The target was a resolvase helix-turn-helix domain-containing protein from Bacillales, and the sequence used may represent only one domain of it. Its binding site was an extended, mostly helical surface that mixed hydrophobic and aromatic side chains with charged ones.

Target sequence: MARGPKLNDRKKEKIRQLLAEGYAKNAVAKKVGVSWATVDKVSKEDADGLETLREQKKEQWIKESWKTIYLYMQHVQSEKVIKRTGARDSAILIGTLHDKMLKAKELELKQQELELKRKEIEEPQTSRVIIVDDVPEVETDE

The starting design was a 70-residue minibinder with two helices joined by a loop: MSEEELKEANRRVLIRLIKKLISKLDELIRLLERDAPPEELRKMHEKVKKQAREIEEEDEKIEEEERRRQ

Co-folded model of the target and the binder:
Amino acid sequence: MARGPKLNDRKKEKIRQLLAEGYAKNAVAKKVGVSWATVDKVSKEDADGLETLREQKKEQWIKESWKTIYLYMQHVQSEKVIKRTGARDSAILIGTLHDKMLKAKELELKQQELELKRKEIEEPQTSRVIIVDDVPEVETDE
Amino acid sequence: MSEEELKEANRRVLIRLIKKLISKLDELIRLLERDAPPEELRKMHEKVKKQAREIEEEDEKIEEEERRRQ
Repeated sequence: MARGPKLNDRKKEKIRQLLAEGYAKNAVAKKVGVSWATVDKVSKEDADGLETLREQKKEQWIKESWKTIYLYMQHVQSEKVIKRTGARDSAILIGTLHDKMLKAKELELKQQELELKRKEIEEPQTSRVIIVDDVPEVETDE
Repeated sequence: MSEEELKEANRRVLIRLIKKLISKLDELIRLLERDAPPEELRKMHEKVKKQAREIEEEDEKIEEEERRRQ
């Protein structure tokens, strides 16, 4: 497959998806079968769109990690595992996992709250159905 | 190796693998705390899944061993 006039939209999208997932440009080049320079060019053609997709992928990875934690926290609490690890050690392990998960959830919620506040400052005129076209003083009285 | 010695050895291995999972979950929390980029989150997720698979494999070994002893 040639790169110039044959770099079709499907390949460009695959390059963008892999970049947004955090693969290095040389890894993306290898996976897609194009040059590093081609990957670099695609990354620059729509940097803002790529950054948006990257944020979406970050949220996806956070959600996938939570799913994995939940599944394996349930597995560790299963009767089979408790019997094999003993009641005392199982209770310690489960408590530690639960504590880590609670701390992570609190951190995630705090970060989401801060991001929402940051967006309100940057985009208050675009986030309201009622036309609010000035930025700082209208929203700061909440 | 006696049945009790084998059971204790299996217990120690499983506890070690679960502690490794907890350590990787703690690293994921640290990545979230410092607002790490998607690449680091993805890699950590893959490490968590790999560790969880190792625990599943150890569980499978123990279960097969128990079936053979009946």

All structures and outcomes below came from a structural model, so they are plausible predictions that no experiment has checked. Every substitution was made in the binder, and each mutant was compared with the reference, meaning the best design up to that point. The starting design was the first reference.

The double mutant R11N/E39D was predicted to impair binding. In the first helix, binder R11 had lain against target T85, hydrogen-bonded to its backbone and formed a salt bridge with target D89. In the second helix, binder E39 had rested on target G22. The mutant could not be placed reliably on the target. Asparagine lacks the reach and charge of arginine, which offered a likely explanation, but the two substitutions were not tested separately.

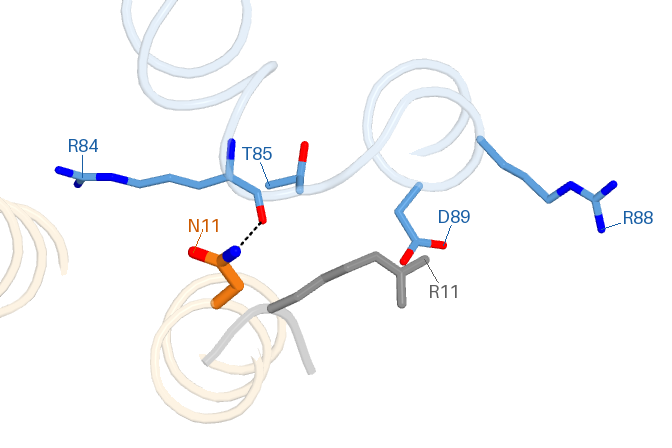
R11N near target R84, T85, R88 and D89, with the old side chain in gray, the new one in orange and target residues in blue. Dashes in these pictures mark polar contacts in a single prediction; only those that persist from model to model count as bonds in the text.

E33A left predicted binding about the same. Near the end of the first helix, the glutamate had leaned on target L107, which alanine only grazed. A carboxylate gains little from a leucine neighbor, so the long side chain was probably contributing little. The reference stayed as it was.

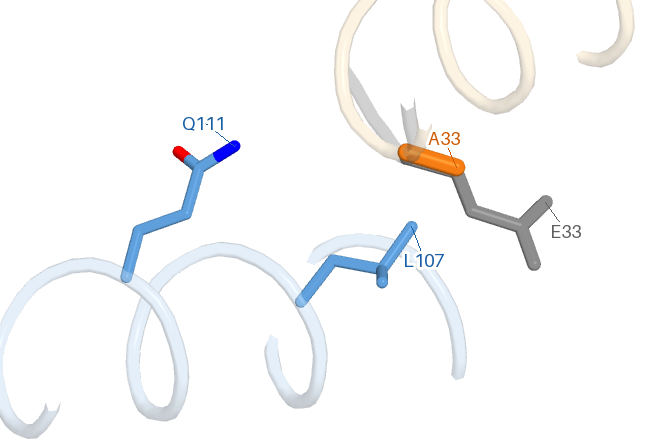
E33A beside target L107 and Q111.

Combined as E33A/V48I, the next substitutions outperformed the reference in silico. Binder A33 again made only slight contact. In the second helix, V48 had touched target T68, whereas isoleucine also reached target S65 and I69. Since E33A alone had been neutral, the gain probably came from the extra carbon at position 48 filling space along the target helix. This mutant became the reference, and both substitutions were carried forward.

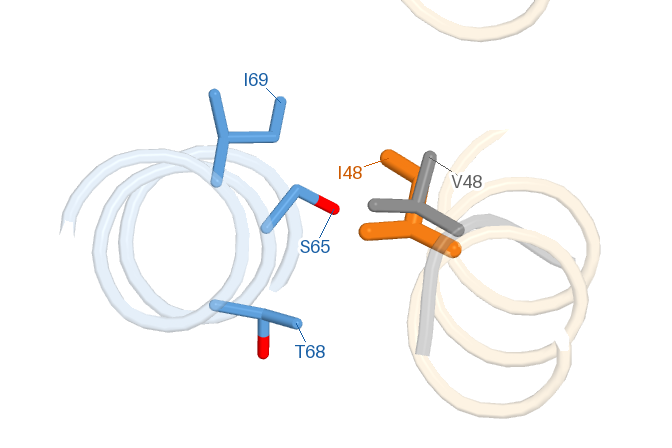
V48I against target S65, T68 and I69.

I18T was expected to hurt. The isoleucine, in the first helix, had sat against target V76 and L93. Threonine kept L93 and touched and hydrogen-bonded to target Y72, but it lost V76, while binder L14 lost target T85. The new hydrogen bond apparently did not repay the loss of hydrophobic packing.

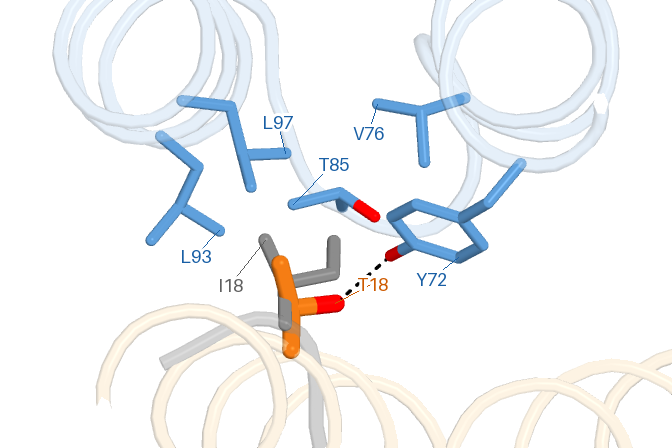
I18T among target Y72, V76, T85, L93 and L97.

With I15V, the model predicted no real change in binding. One turn earlier in the same helix, isoleucine had contacted target T85, D89 and L93, and valine gave up D89 but kept the others. A smaller branched hydrophobe seemed sufficient here, although it was not adopted.

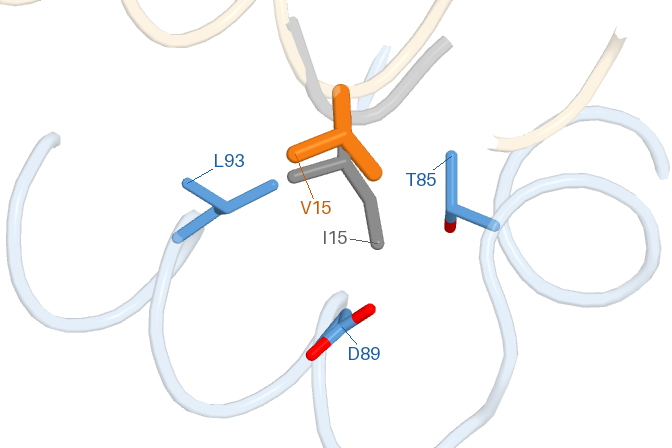
I15V next to target T85, D89 and L93.

K19I also performed on a par with the reference in silico. The lysine had lain along target L93, and the shorter isoleucine hardly reached it. Making a side chain more hydrophobic probably achieves little when it falls short of the target surface, and K19 was retained.

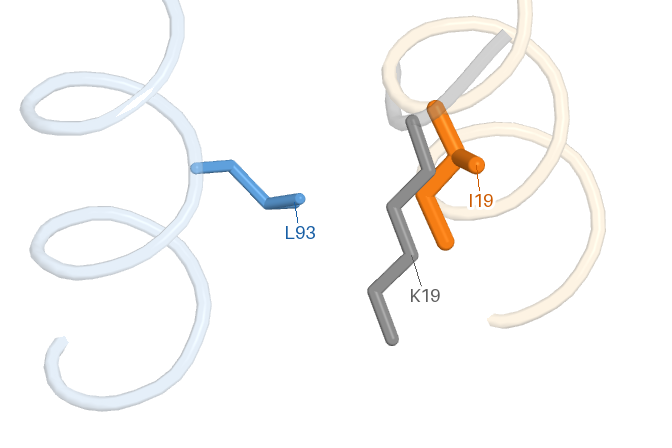
K19I beside target L93.

L25F was expected neither to help nor to hurt. This leucine, in the first helix, had been surrounded by target I69, L97, K100 and M101. Phenylalanine kept these neighbors and added target W66. Binder L28 and L32 also gained W66, but L32 lost target A104 and L107. The ring was accommodated, apparently by trading some contacts for others, and the reference was unchanged.

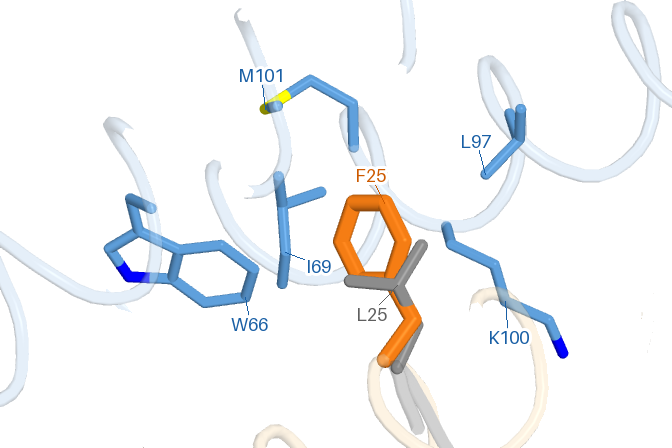
L25F among target W66, I69, L97, K100 and M101.

P38Y was predicted to diminish binding sharply. At the start of the second helix, proline had nestled against target E21, R54, K57 and K58. Tyrosine kept only E21 and turned to target W61, while binder L41 lost target I62. Proline is compact and suits the first turn of a helix, so the replacement may have cost both fit and local rigidity.

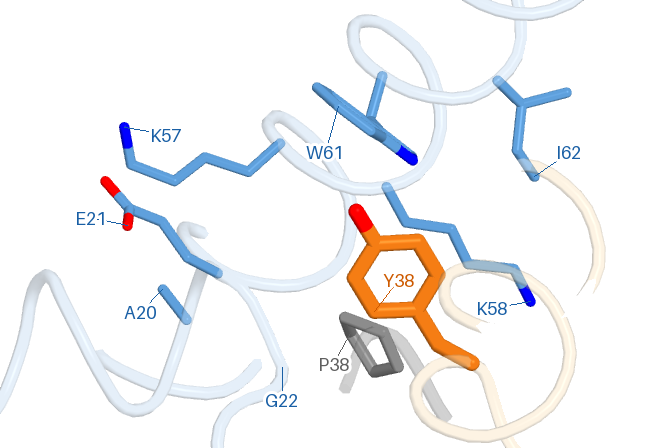
P38Y with nearby target residues including E21, K57, K58, W61 and I62.

D35L underperformed by a wide margin in silico. The aspartate, in the binder's loop, had formed a salt bridge with target K58 and touched target Q111. With leucine, the model found no dependable binding arrangement. The substitution removed a charge and put a larger, oily group in a polar turn, and this mutant alone could not show which change mattered.

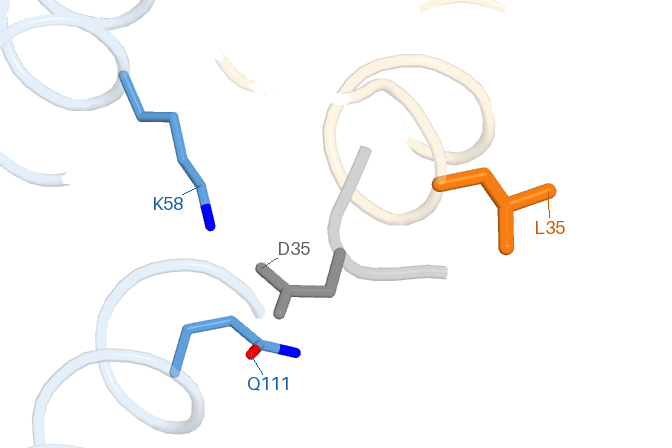
D35L near target K58 and Q111, with the mutant laid onto the earlier design's pose.

The pair I18V/P38D was expected to hurt severely. Binder I18 had contacted target V76 and L93, and P38 had fitted between target E21 and the basic residues R54, K57 and K58. The mutant's position on the target was uncertain, so no new contacts could be trusted. Both positions had already proved sensitive, and the loss could not be assigned to either one.

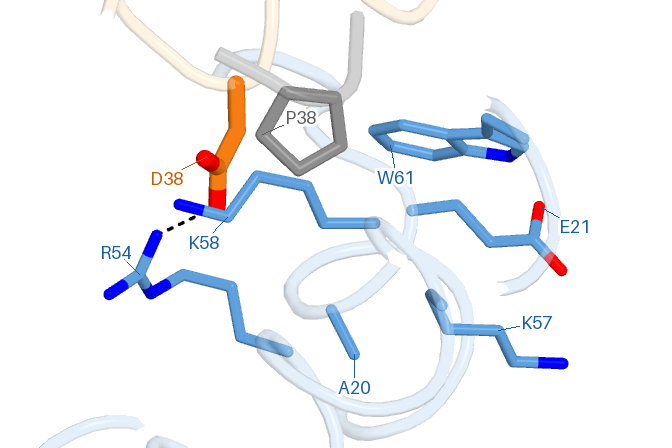
P38D with nearby target residues including E21, R54, K57 and K58.

L25I was predicted to improve binding. Isoleucine kept target I69 and K100 but gave up the leucine's contacts with target L97 and M101. Binder L28 gained target W66, while several contacts elsewhere disappeared. The contacts did not explain the gain well. Since the larger phenylalanine had been neutral, side-chain shape may have mattered more than buried area. This mutant became the reference.

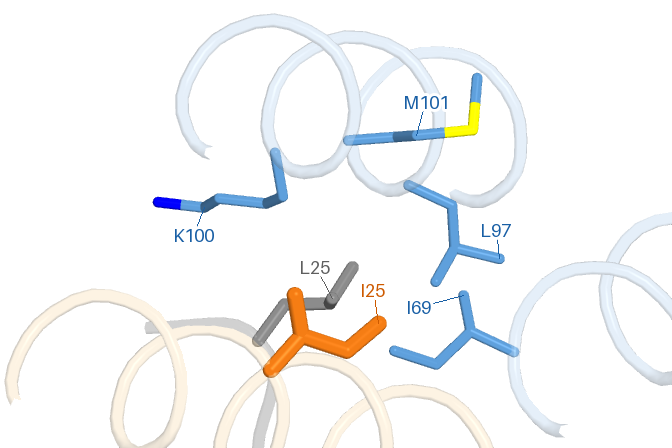
L25I among target I69, L97, K100 and M101.

D35G made little difference to predicted binding. Glycine lost the salt bridge to target K58 and only brushed that residue, while binder L14 regained target T85. The salt bridge therefore appeared dispensable, and the earlier result with leucine more likely reflected its bulk or a poor fit to the loop. The reference kept D35.

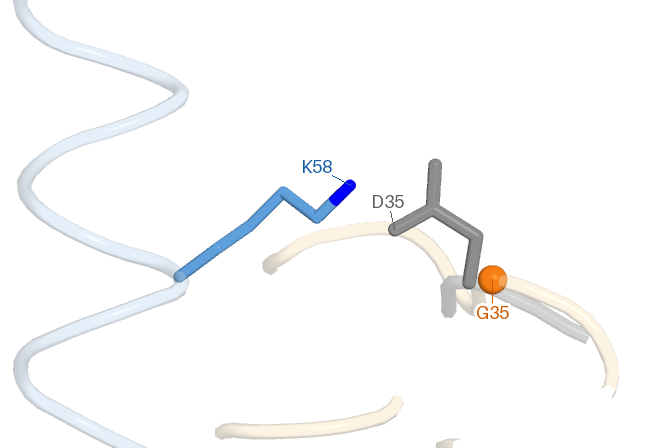
D35G beside target K58.

For E56D, the prediction was a boost in binding. In the second helix, both glutamate and aspartate lay against target Y72 and hydrogen-bonded to it. With aspartate, binder I55 also reached Y72, I48 gained target S65, and L14 regained target T85. The shorter acid may have let the helix settle closer while preserving the hydrogen bond. E56D was carried into the new reference.

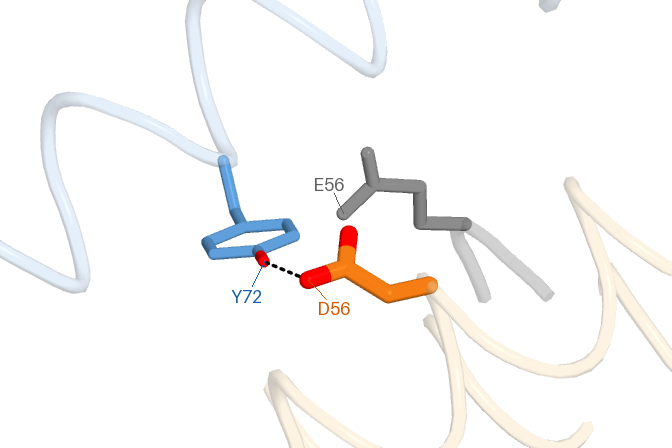
E56D next to target Y72.

L28E/A52S was predicted to impair binding greatly. Binder L28, in the first helix, had rested on target W66, and A52, in the second, on target Y72. No reliable complex emerged for the mutant. Each substitution put a polar group against an aromatic ring, and burying a glutamate would be especially costly, but their effects were not separated.

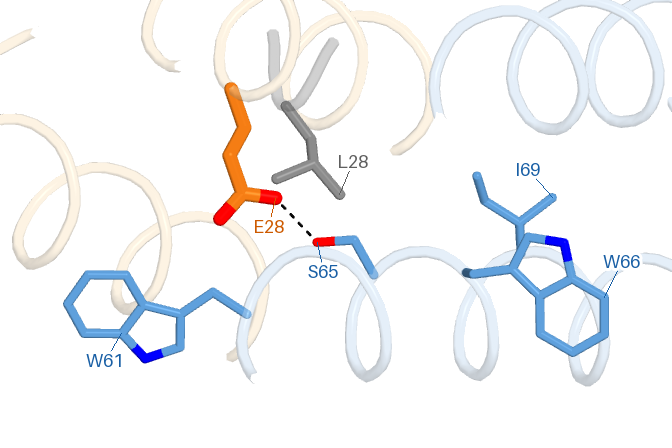
L28E near target W61, S65, W66 and I69.

D35R was expected to hurt badly. The salt bridge to target K58 gave way to a hydrogen bond from the binder's backbone. Contacts shifted along the first helix: binder L28 and L32 gained target S65, while L14, I15 and I22 lost target T85, L93 and T96, respectively. Arginine brought a positive charge toward a lysine, but the leucine and glycine results suggested that size was also part of the problem.

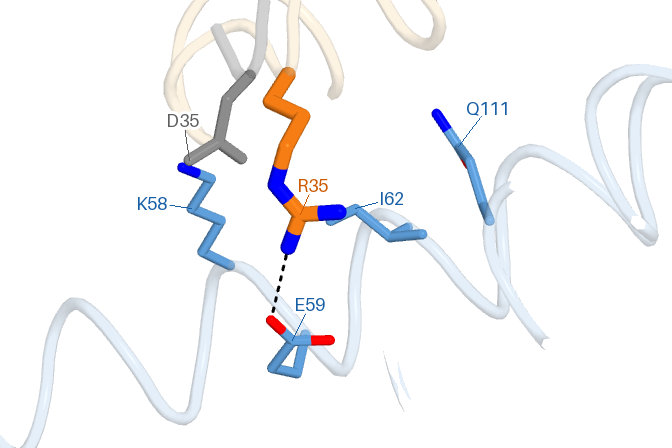
D35R near target K58, E59, I62 and Q111.

On its own, L28Y strongly underperformed the reference in silico. Tyrosine left the leucine's partner, target W66, and lay against target S65 and I69. Binder I25 also lost W66, and I48 lost target S65 and T68. The large ring probably intruded on space that I48 had been using, disturbing the fit of both helices.

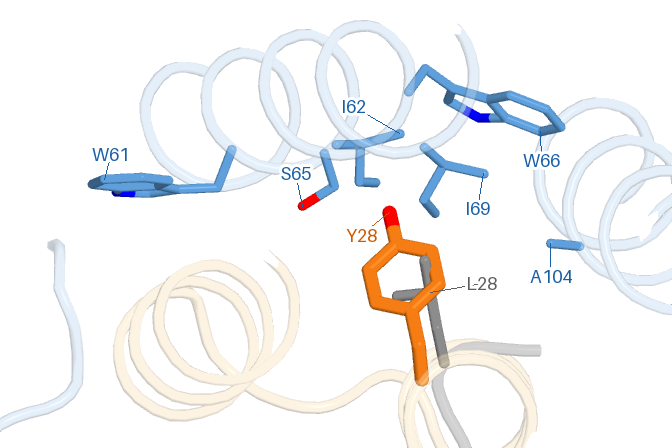
L28Y with nearby target residues including S65, W66 and I69.

A large drop in binding was predicted for L28I/R42N. Binder L28 had contacted target W66, and R42, in the second helix, had stretched across target Y23 and W61. The model could not settle on a placement for this mutant. Asparagine is probably too short to cover those rings, and isoleucine branches closer to the backbone than leucine does, so either could have been responsible.

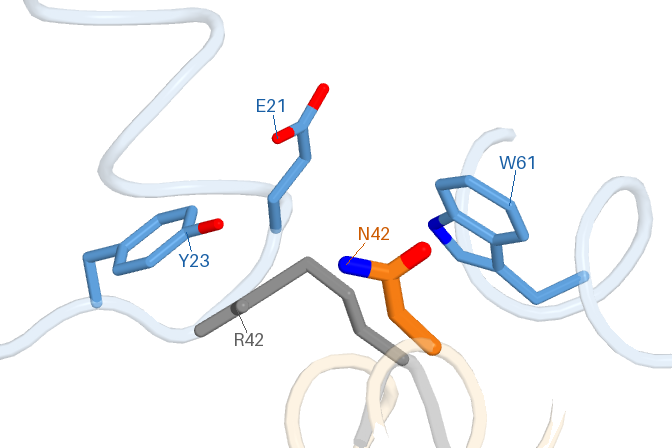
R42N near target E21, Y23 and W61.

H45R/A52G, both in the second helix, was predicted to diminish binding substantially. Arginine kept the histidine's contacts with target W61, E64 and S65 and added a hydrogen bond to target T68. Glycine only skimmed target Y72, on which alanine had rested. The first helix also changed partners, with binder I15 losing target L93 and I22 losing target T96 and K100. Glycine may have weakened the helix, or arginine may have displaced it, and the extra hydrogen bond did not compensate.

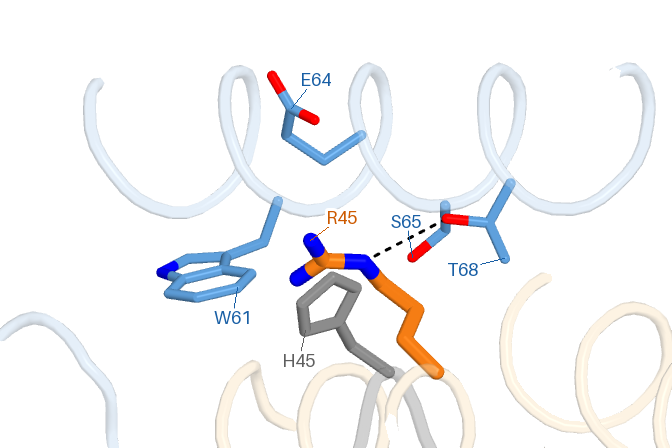
H45R against target W61, E64, S65 and T68.

P38R fell far below the reference in silico. Arginine kept target R54 and K58 as neighbors, lost target E21 and hydrogen-bonded to the backbone of target A20. It also placed its positive charge close to that of R54. Repulsion may have contributed, but uncharged tyrosine had fared poorly too, so the loss of proline's compact, rigid shape was the more general explanation.

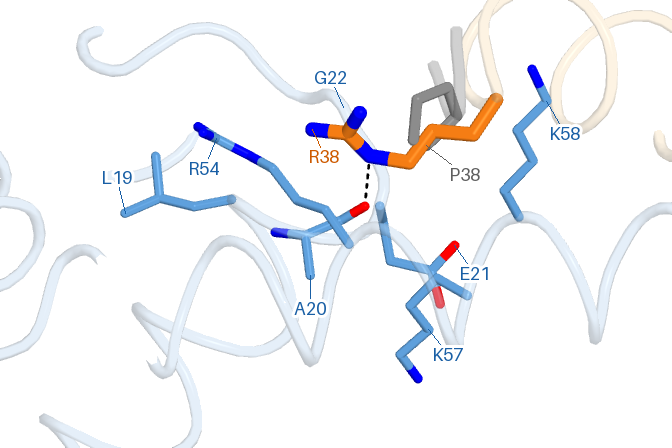
P38R with nearby target residues including A20, E21, R54 and K58.

The best design overall was L25I/E33A/V48I/E56D. It was predicted to bind far better than the starting design, and its interface was modelled with confidence.

Final sequence: MSEEELKEANRRVLIRLIKKLISKIDELIRLLARDAPPEELRKMHEKIKKQAREIDEEDEKIEEEERRRQ

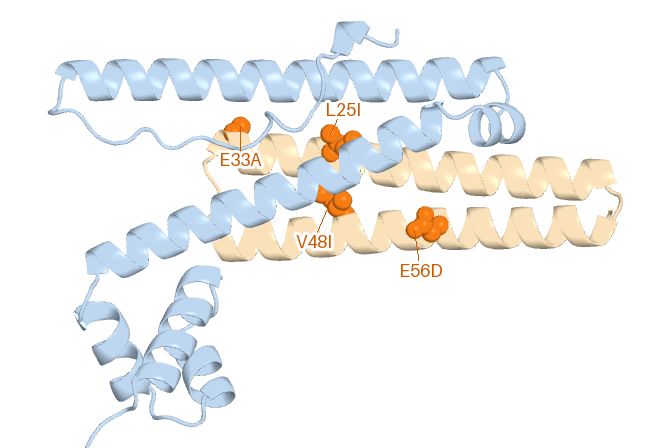
The whole final complex, with the target in pale blue, the binder in pale orange and the side chains that differ from the start as orange spheres.

Taken together, the predictions favored closely fitted aliphatic side chains at the center of the interface. These were isoleucine at binder position 18 against target V76 and L93, isoleucine at 25 against target W66, I69 and K100, leucine at 28 against target W66, and isoleucine at 48 against target S65, T68 and I69. A short acid was preferred at binder position 56, hydrogen-bonded to target Y72. Around the turn, the model favored a small residue at binder position 35, either aspartate or glycine, and proline at 38. Binder positions 15, 19 and 33 tolerated the replacements tried.

Binder R11, E39, R42, H45 and A52 looked worth keeping, although they were changed only in pairs. The salt bridges from binder D26 to target K100, from D59 and E66 to target R84, and from E63 to target K80 were present in the final model but were never tested by substitution. The predictions argued against bulky side chains at binder positions 35 and 38, tyrosine at 28, and exchanging hydrophobic packing at 18 for a hydrogen bond. On this surface, small adjustments of length and branching were favored over large added groups.